The target is anti-FlhC(2)FlhD(4) factor YdiV, from Enterobacteriaceae.

Target sequence: MDSDFVSADRLMRALSNGEFEPYLQPVVSASDLTVSGAELLVRWHMPAGEIIPPAYFINRVESAGLLLPVTEKILNRAVAGLSEVKAMLPRGFRLAVNVTPALLAEREFTQMCLALAGHDSIHLALELTEQQPWLR

Starting nanobody, numbered sequentially rather than by an antibody scheme: EVQLVESGGGLVQAGGSLRLSCAASGFTVSSYFMGWYRQAPGKQRVVVASITRLGRTMYPDSVKGRFTISRDNAKNTVYLQMNSLKPEDTAVYYCAKDPSFPGGKNHWGQGTQVTVSS

This is the structural model for those sequences.
């Protein structure tokens, strides 16, 4: 994707208009092939119908200073969606979020994670990555 | 049940200031991303300010430094302070509540007209 099409203002519009959506990739136990949790991913739903994976935009989101508000919206939406089906979740359902050391250093992110840690049906798991904090 | 009522619009000279208010009912404003949007005649409705649940604010370059979003949780009200107004700021301004769930839609107020004369 050309950098001219992924300006800071365009990304703010995408965030504000709900164009970034959470996706869940199920995680299956290798021993019995049952679902134990999910990895949180993000996709950009462009108005023209394209669905763009984060490799094409997440570096620009970070450069625009929008990583924290994007992460907050995506995580909260994912938890809200999972809460609507909580009776169908296995015990100890693990929601895995890939994070960088820079994101872990942000107090707003830590506060958000602590607020979610009290959720009875979902265990938030923060998985450290050396790369951009992209949600694949 | 969700209701957003904008007020504070009007006619103002270029360079002037206005403060818009968005009184909310049916939900707690601090529990959602809230935003101010504007729509000029013949144009798309576009965001001009956002405030996250944790209080971080965001602005497009066209208004950055001139507009300030804030909220008063005790009054359940969101504000837009608009300074150094330009004729290009003329639009209907809308308050919006972001949905909490995937694929949801914003809730919108009815809007308040801001007209900036040169």
């Amino acid at each position: 994707m050309d950098s001219d099409f992924v300006s800071a203002d365009r990304l703010m519009r995408a965030l504000s208009n709900g164009e970034f959506e959470p996706y869940l990739q199920p995680v299956v136990s290798a021993s019995d092939l049952t679902v134990s949790g999910a990895e949180l991913l993000v996709r950009w739903h462009m108005p023209a119908g394209e669905i763009i994976p984060p490799a094409y935009f997440i570096n620009r989101v970070e450069s625009a200073g929008l990583l924290l508000p994007v992460t907050e919206k995506i995580l909260n939406r994912a938890v809200a969606g999972l809460s609507e089906v909580k009776a169908m979740l296995p015990r100890g359902f693990r929601l895995a979020v890939n994070v960088t050391p820079a994101l872990l250093a942000e107090r707003e992110f830590t506060q958000m994670c602590l607020a979610l840690a009290g959720h009875d049906s979902i265990h938030l798991a923060l998985e450290l990555t050396e790369q951009q904090p992209w949600l694949r | 049940e969700v209701q957003l009522v904008e007020s504070g619009g009007g006619l103002v000279q270029a360079g002037g200031s206005l403060r818009l208010s968005c009184a909310a009912s049916g939900f707690t404003v601090s529990s959602y991303f809230m935003g101010w949007y504007r729509q000029a005649p013949g144009k798309q409705r576009v965001v001009v300010a956002s405030i996250t649940r944790l209080g971080r604010t965001m602005y497009p370059d066209s208004v950055k430094g001139r507009f300030t979003i804030s909220r008063d949780n005790a009054k359940n009200t969101v504000y837009l302070q608009m300074n150094s107004l330009k004729p290009e700021d003329t639009a209907v301004y809308y308050c919006a509540k972001d949905p909490s769930f995937p694929g949801g839609k914003n809730h919108w107020g009815q809007g308040t007209q801001v007209t900036v004369s040169s």

All structures and outcomes here are computed predictions, not laboratory measurements.

## Mutant 1

The binder's Leu54 rests against target Glu108, and its Pro102 against target Pro22 and Arg77. What happens with asparagine in place of Leu54 and tryptophan in place of Pro102?

Result: The calculation strongly disfavors the pair and yields no reliable binding arrangement. Tryptophan may distort the CDR3 loop, though either substitution could be responsible.

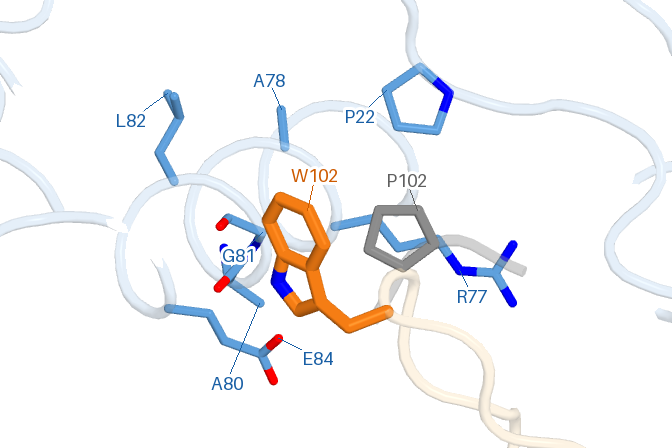
Tryptophan (orange) in place of Pro102 (gray), overlaid on the parent's pose, with target residues including Pro22 and Arg77 (blue). Only one of the repeated predictions is pictured each time, with dashes for its possible hydrogen bonds; the text follows the consensus of the predictions, so the two can differ.

## Mutant 2

Binder Tyr59 grazes target Met12, while binder Phe101 brushes target Arg77 and Ala80. How do leucine in place of Tyr59 and tyrosine in place of Phe101 fare?

Result: This is a far poorer predicted binder, with no dependable placement. Such light original contacts do not explain the loss.

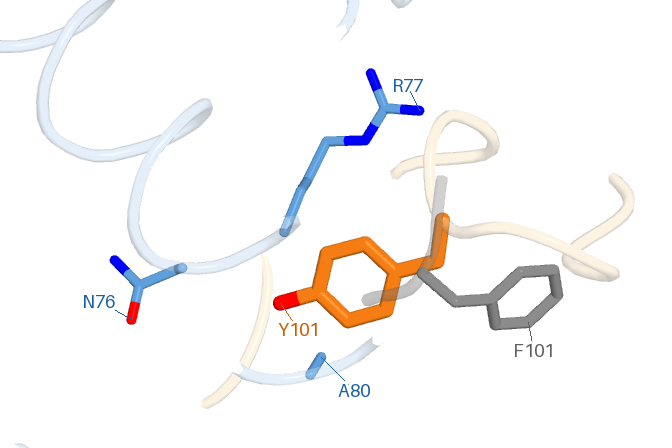
Tyrosine in place of Phe101, with target Asn76, Arg77 and Ala80.

## Mutant 3

In CDR1, Phe33 lies against target Pro69, Glu72 and Lys73. What does lysine in place of Phe33 do?

Result: It is predicted to be highly damaging, and the complex becomes uncertain. Lysine probably misses the ring's flat packing surface and may repel target Lys73.

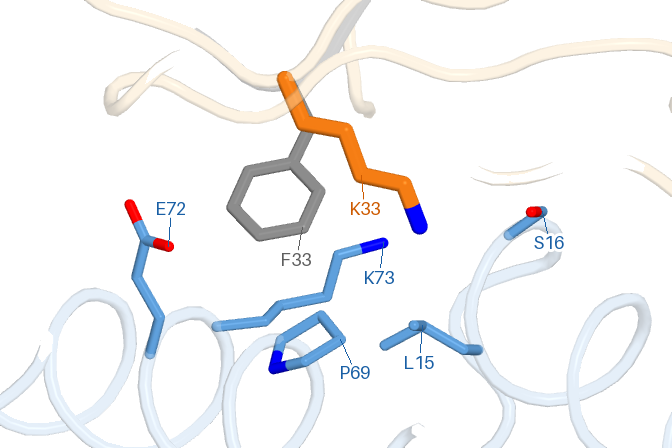
Lysine in place of Phe33, overlaid on the parent's pose near target Pro69, Glu72 and Lys73.

## Mutant 4

Along the target helix that binder Phe33 touches, CDR2's Arg53 hydrogen-bonds to target Asn76. What about tyrosine in place of Phe33 with lysine in place of Arg53?

Result: The pair is predicted to be strongly deleterious, leaving no trustworthy contacts. Aromaticity and charge survive, so the added hydroxyl or lysine's shorter reach may be the problem.

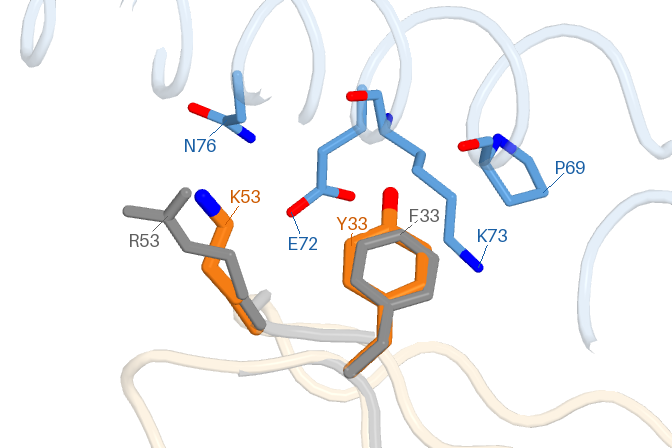
Tyrosine in place of Phe33 and lysine in place of Arg53, overlaid on the parent's pose near target Lys73 and Asn76.

## Mutant 5

Binder Thr52 skims target Pro69 and Glu72, both also contacted by binder Phe33. What follows from aspartate in place of Phe33 and histidine in place of Thr52?

Result: The mutant is a poorer predicted binder, of uncertain orientation. Aspartate may repel target Glu72, and histidine may crowd the site.

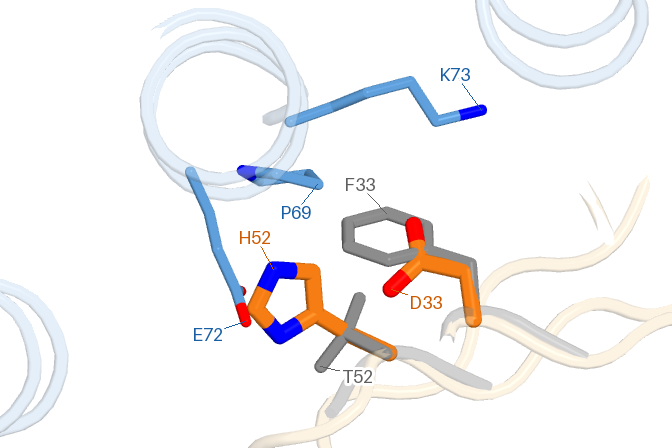
Aspartate in place of Phe33 and histidine in place of Thr52, overlaid on the parent's pose near target Pro69, Glu72 and Lys73.

## Mutant 6

In CDR2, Leu54 touches target Glu108, and Met58 sits among target Met12, Leu15, Leu66 and Pro69. How do serine in place of Leu54 and leucine in place of Met58 compare?

Result: The calculation favors this mutant, which becomes the parent sequence. Ser54 adds a hydrogen bond to target Glu108, while Leu58 keeps the hydrophobic contacts except target Leu15. Either the new bond or leucine's lower flexibility could account for the gain.

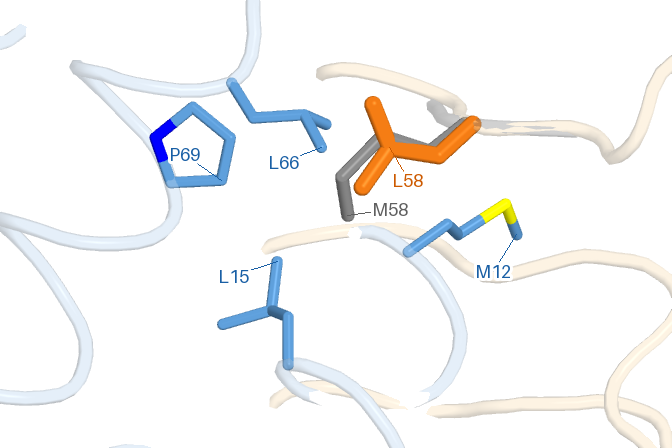
Leucine in place of Met58, with target Met12, Leu15, Leu66 and Pro69.

## Mutant 7

Binder Phe33 still meets target Pro69, Glu72 and Lys73, and binder Arg53 bonds to target Asn76. What of tryptophan in place of Phe33 and glutamine in place of Arg53?

Result: Together they are predicted to be deleterious. Trp33 trades target Glu72 for Leu15 and Ser16, and Gln53 touches target Asn76 without a hydrogen bond. Binder Asp98 and Pro102 lose their salt bridge and packing, respectively, with target Arg77, suggesting that the binder shifts.

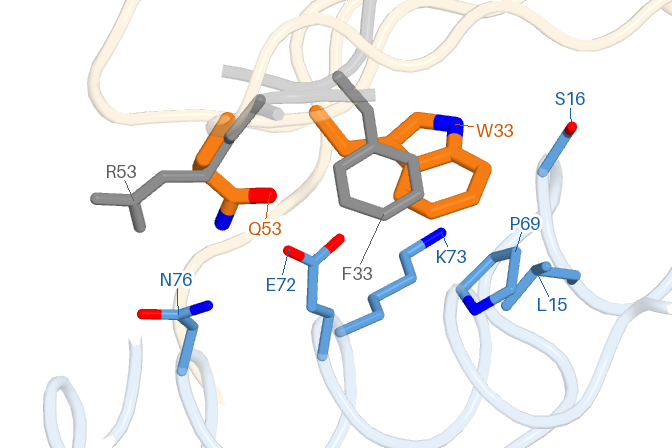
Tryptophan in place of Phe33 and glutamine in place of Arg53, with target Leu15, Ser16, Lys73 and Asn76.

## Mutant 8

The binder's Thr52 makes only glancing contact with target Pro69, Glu72 and Glu108. What is the effect of valine in place of Thr52?

Result: Valine is strongly disfavored by the calculation, and no clear binding mode emerges. The two side chains are similar in size, so threonine's hydroxyl probably matters, perhaps by supporting CDR2.

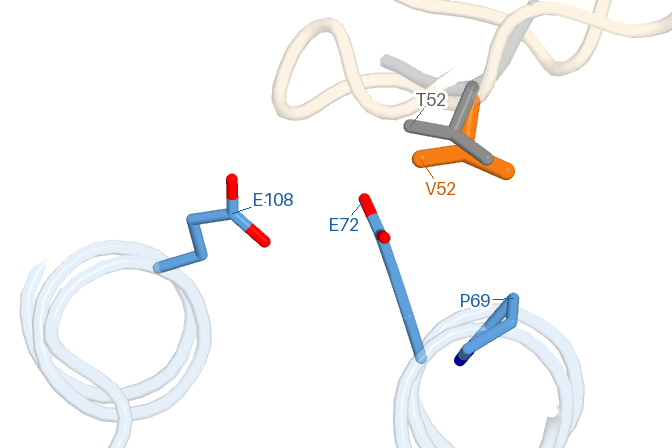
Valine in place of Thr52, with target Pro69, Glu72 and Glu108.

## Mutant 9

In CDR3, the backbone of Gly103 hydrogen-bonds to target Glu21. How does asparagine in place of Gly103 fare?

Result: It gives a much poorer predicted binder that cannot be placed reliably. The bond may depend on a backbone shape or close approach that suits glycine.

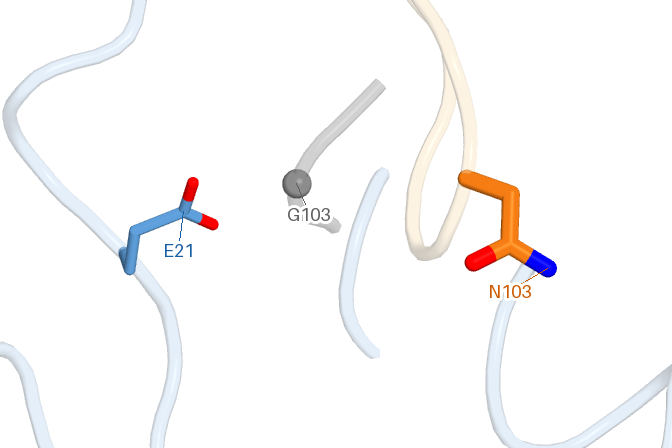
Asparagine in place of Gly103, overlaid on the parent's pose near target Glu21.

## Mutant 10

Binder Arg56 leans on target Pro69 and forms a salt bridge with target Glu108. What happens with glycine in place of Arg56?

Result: The substitution is predicted to be damaging. Gly56 makes no consistent contact, binder Ser54 loses its bond to target Glu108, and binder Asp61 stops packing against target Asp9. Arginine appears to anchor this region.

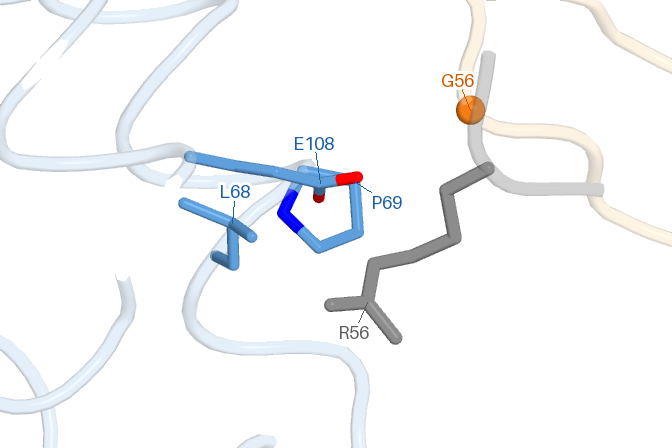
Glycine in place of Arg56, with target Leu68, Pro69 and Glu108.

## Mutant 11

At the same contact with target Pro69 and Glu108, what does lysine in place of Arg56 do?

Result: The calculation heavily disfavors it, leaving the interface unresolved. Positive charge alone seems insufficient without arginine's reach and forked end. The contacts do not explain why lysine fares worse than glycine.

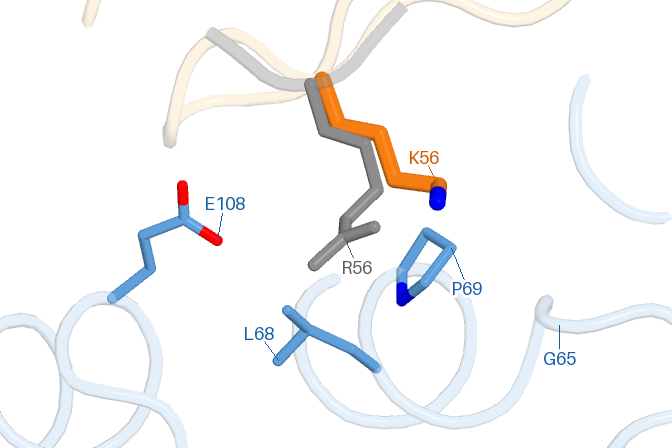
Lysine in place of Arg56, with target Gly65, Leu68, Pro69 and Glu108.

## Mutant 12

Binder Pro99 brushes target Arg77, and binder Gly103 bonds to target Glu21. What about aspartate in place of Pro99 and histidine in place of Gly103?

Result: This pair is predicted to be severely deleterious, with no credible docking. Replacing both proline and glycine plausibly reshapes CDR3.

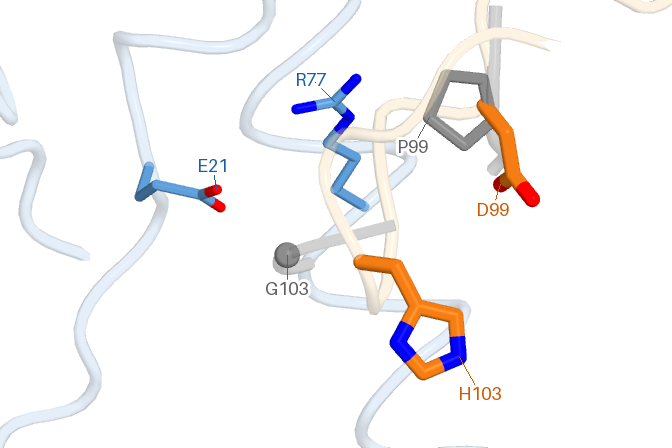
Aspartate in place of Pro99 and histidine in place of Gly103, overlaid on the parent's pose near target Glu21 and Arg77.

## Mutant 13

In CDR3, Asp98 forms salt bridges with target Lys73 and Arg77, while Phe101 grazes target Arg77 and Ala80. How do glutamate in place of Asp98 and serine in place of Phe101 perform?

Result: The mutant is a far poorer predicted binder, its position uncertain. Glutamate's extra length may misplace the charge, or the loop may need the aromatic ring.

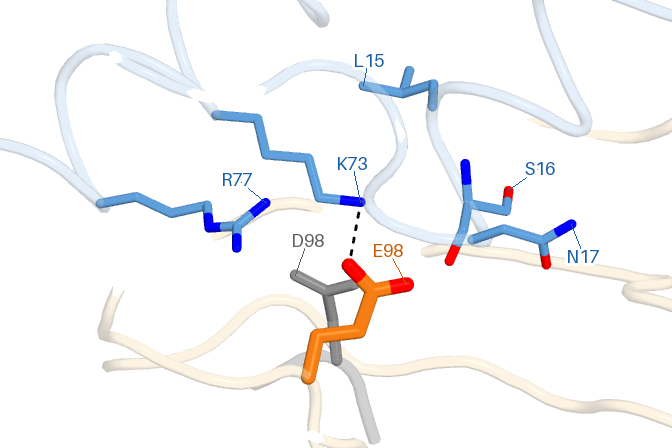
Glutamate in place of Asp98, with target Ser16, Lys73 and Arg77.

## Mutant 14

Binder Ser54 bonds to target Glu108, and binder Ser100 lightly touches target Asn76, Arg77 and Ala80. What follows from phenylalanine in place of Ser54 and leucine in place of Ser100?

Result: The pair is predicted to be beneficial, and both enter the parent sequence. Phe54 gives up the hydrogen bond to lie against target Glu72, Gln111 and Met112, while Leu100 meets target Ala80. Added nonpolar packing from either may outweigh the lost bond.

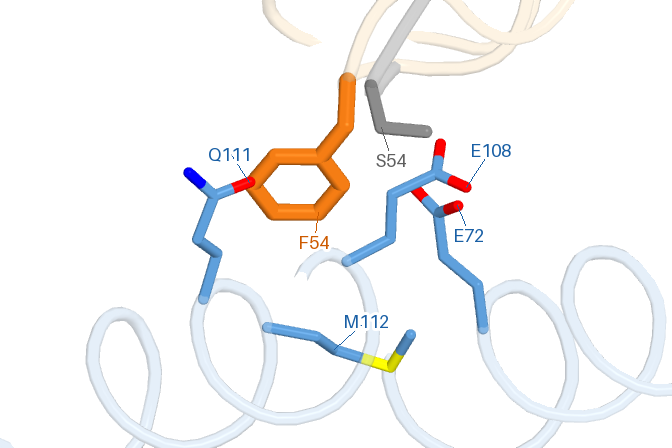
Phenylalanine in place of Ser54, with target Glu72, Glu108, Gln111 and Met112.

## Mutant 15

Binder Thr52 skims target Pro69, Glu72 and Glu108, and binder Tyr59 just reaches target Met12. What happens with histidine in place of Thr52 and glutamate in place of Tyr59?

Result: The combination is strongly disfavored by the calculation, with no reliable complex. The original contacts are slight, so these residues may instead maintain CDR2's shape.

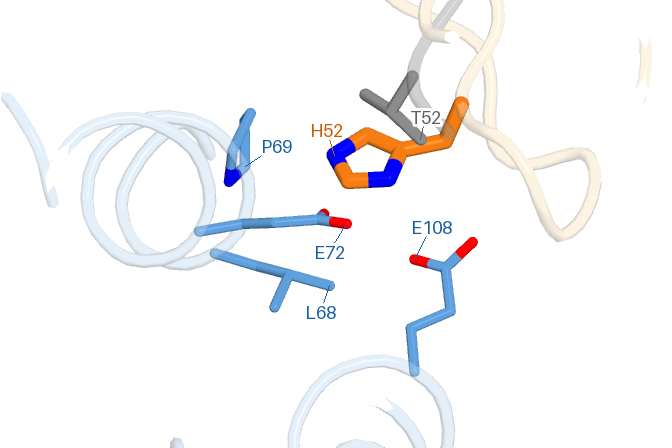
Histidine in place of Thr52, with target Leu68, Pro69, Glu72 and Glu108.

## Mutant 16

The binder's Leu100 rests on target Ala80. How does glycine in place of Leu100 fare?

Result: Glycine is predicted to be advantageous and joins the parent sequence. It only brushes target Asn76, Arg77 and Ala80, and binder Phe101 loses its packing on that alanine. However, binder Tyr37 gains a hydrogen bond to target Asn17, and binder Phe33 trades target Pro69 and Glu72 for Leu15 and Ser16. A more flexible loop may let the binder settle differently.

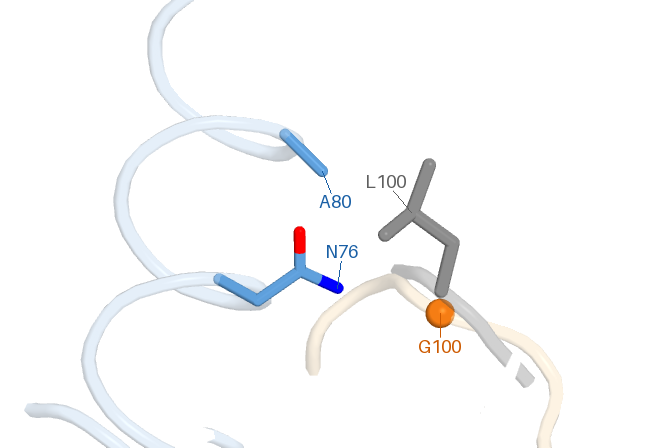
Glycine in place of Leu100, with target Asn76 and Ala80.

## Mutant 17

Binder Asp98 pairs with target Lys73 and Arg77, and binder Gly103 with target Glu21. What of glutamate in place of Asp98 and aspartate in place of Gly103?

Result: They are predicted to be very damaging, and no convincing arrangement remains. Asp103 could strain the loop or repel target Glu21, while Glu98 may fit the salt bridges poorly.

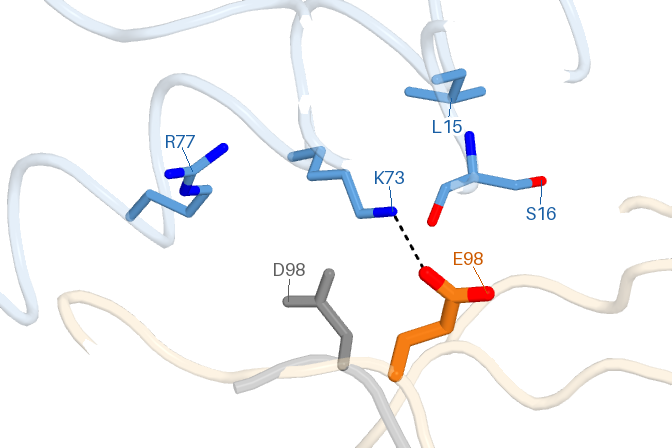
Glutamate in place of Asp98, with target Leu15, Ser16, Lys73 and Arg77.

## Mutant 18

Given those same contacts, what do glutamine in place of Asp98 and tyrosine in place of Gly103 do?

Result: They make a much poorer predicted binder. Gln98 touches target Ser16 but forms no salt bridges. Tyr103 lies against target Glu21 and Arg77 and bonds to the backbone of target Pro22, while binder Pro102 loses its packing on target Pro22 and Arg77. The new contacts apparently cannot repay these losses.

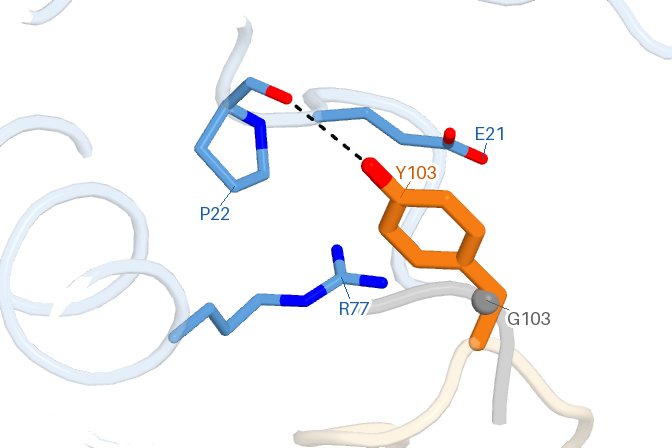
Tyrosine in place of Gly103, with target Glu21, Pro22 and Arg77.

## What the target wants

Mutant 16 is the best design and a far better predicted binder than the start, carrying Phe54, Leu58 and Gly100.

Final sequence: EVQLVESGGGLVQAGGSLRLSCAASGFTVSSYFMGWYRQAPGKQRVVVASITRFGRTLYPDSVKGRFTISRDNAKNTVYLQMNSLKPEDTAVYYCAKDPGFPGGKNHWGQGTQVTVSS

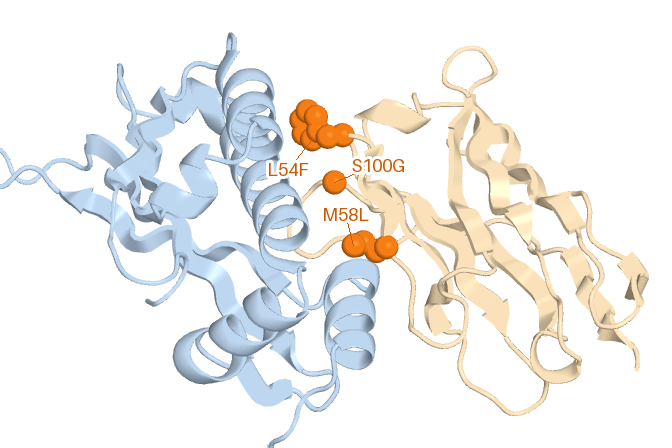
The final complex, with the target pale blue, the binder pale orange and side chains that differ from the start as orange spheres.

The predictions favor precisely sized charged residues on the binder: Asp98 between target Lys73 and Arg77, Arg56 against target Glu108, and Arg53 reaching target Glu72 and Asn76. They also favor nonpolar packing, with Phe33 on target Leu15, Ser16 and Lys73, Phe54 on target Glu72, Met112 and Ala115, and Leu58 on target Met12, Leu66 and Pro69. In CDR3, they favor a flexible Gly100, a compact Pro102 against target Pro22, Arg77 and Gly81, and Gly103 bonding to target Glu21.

Binder Tyr37, Val47, Ser50, Pro60 and Asp61 line the target helix running through Asp9 to Asn17, although no mutant tests them.

The predictions argue against charge at binder position 33, a side chain at 103, and replacing Thr52 or Arg56, even with similar residues. Substitutions at 53, 59, 98, 99, 101 and 102 appear only in disfavored pairs, so their individual costs remain uncertain.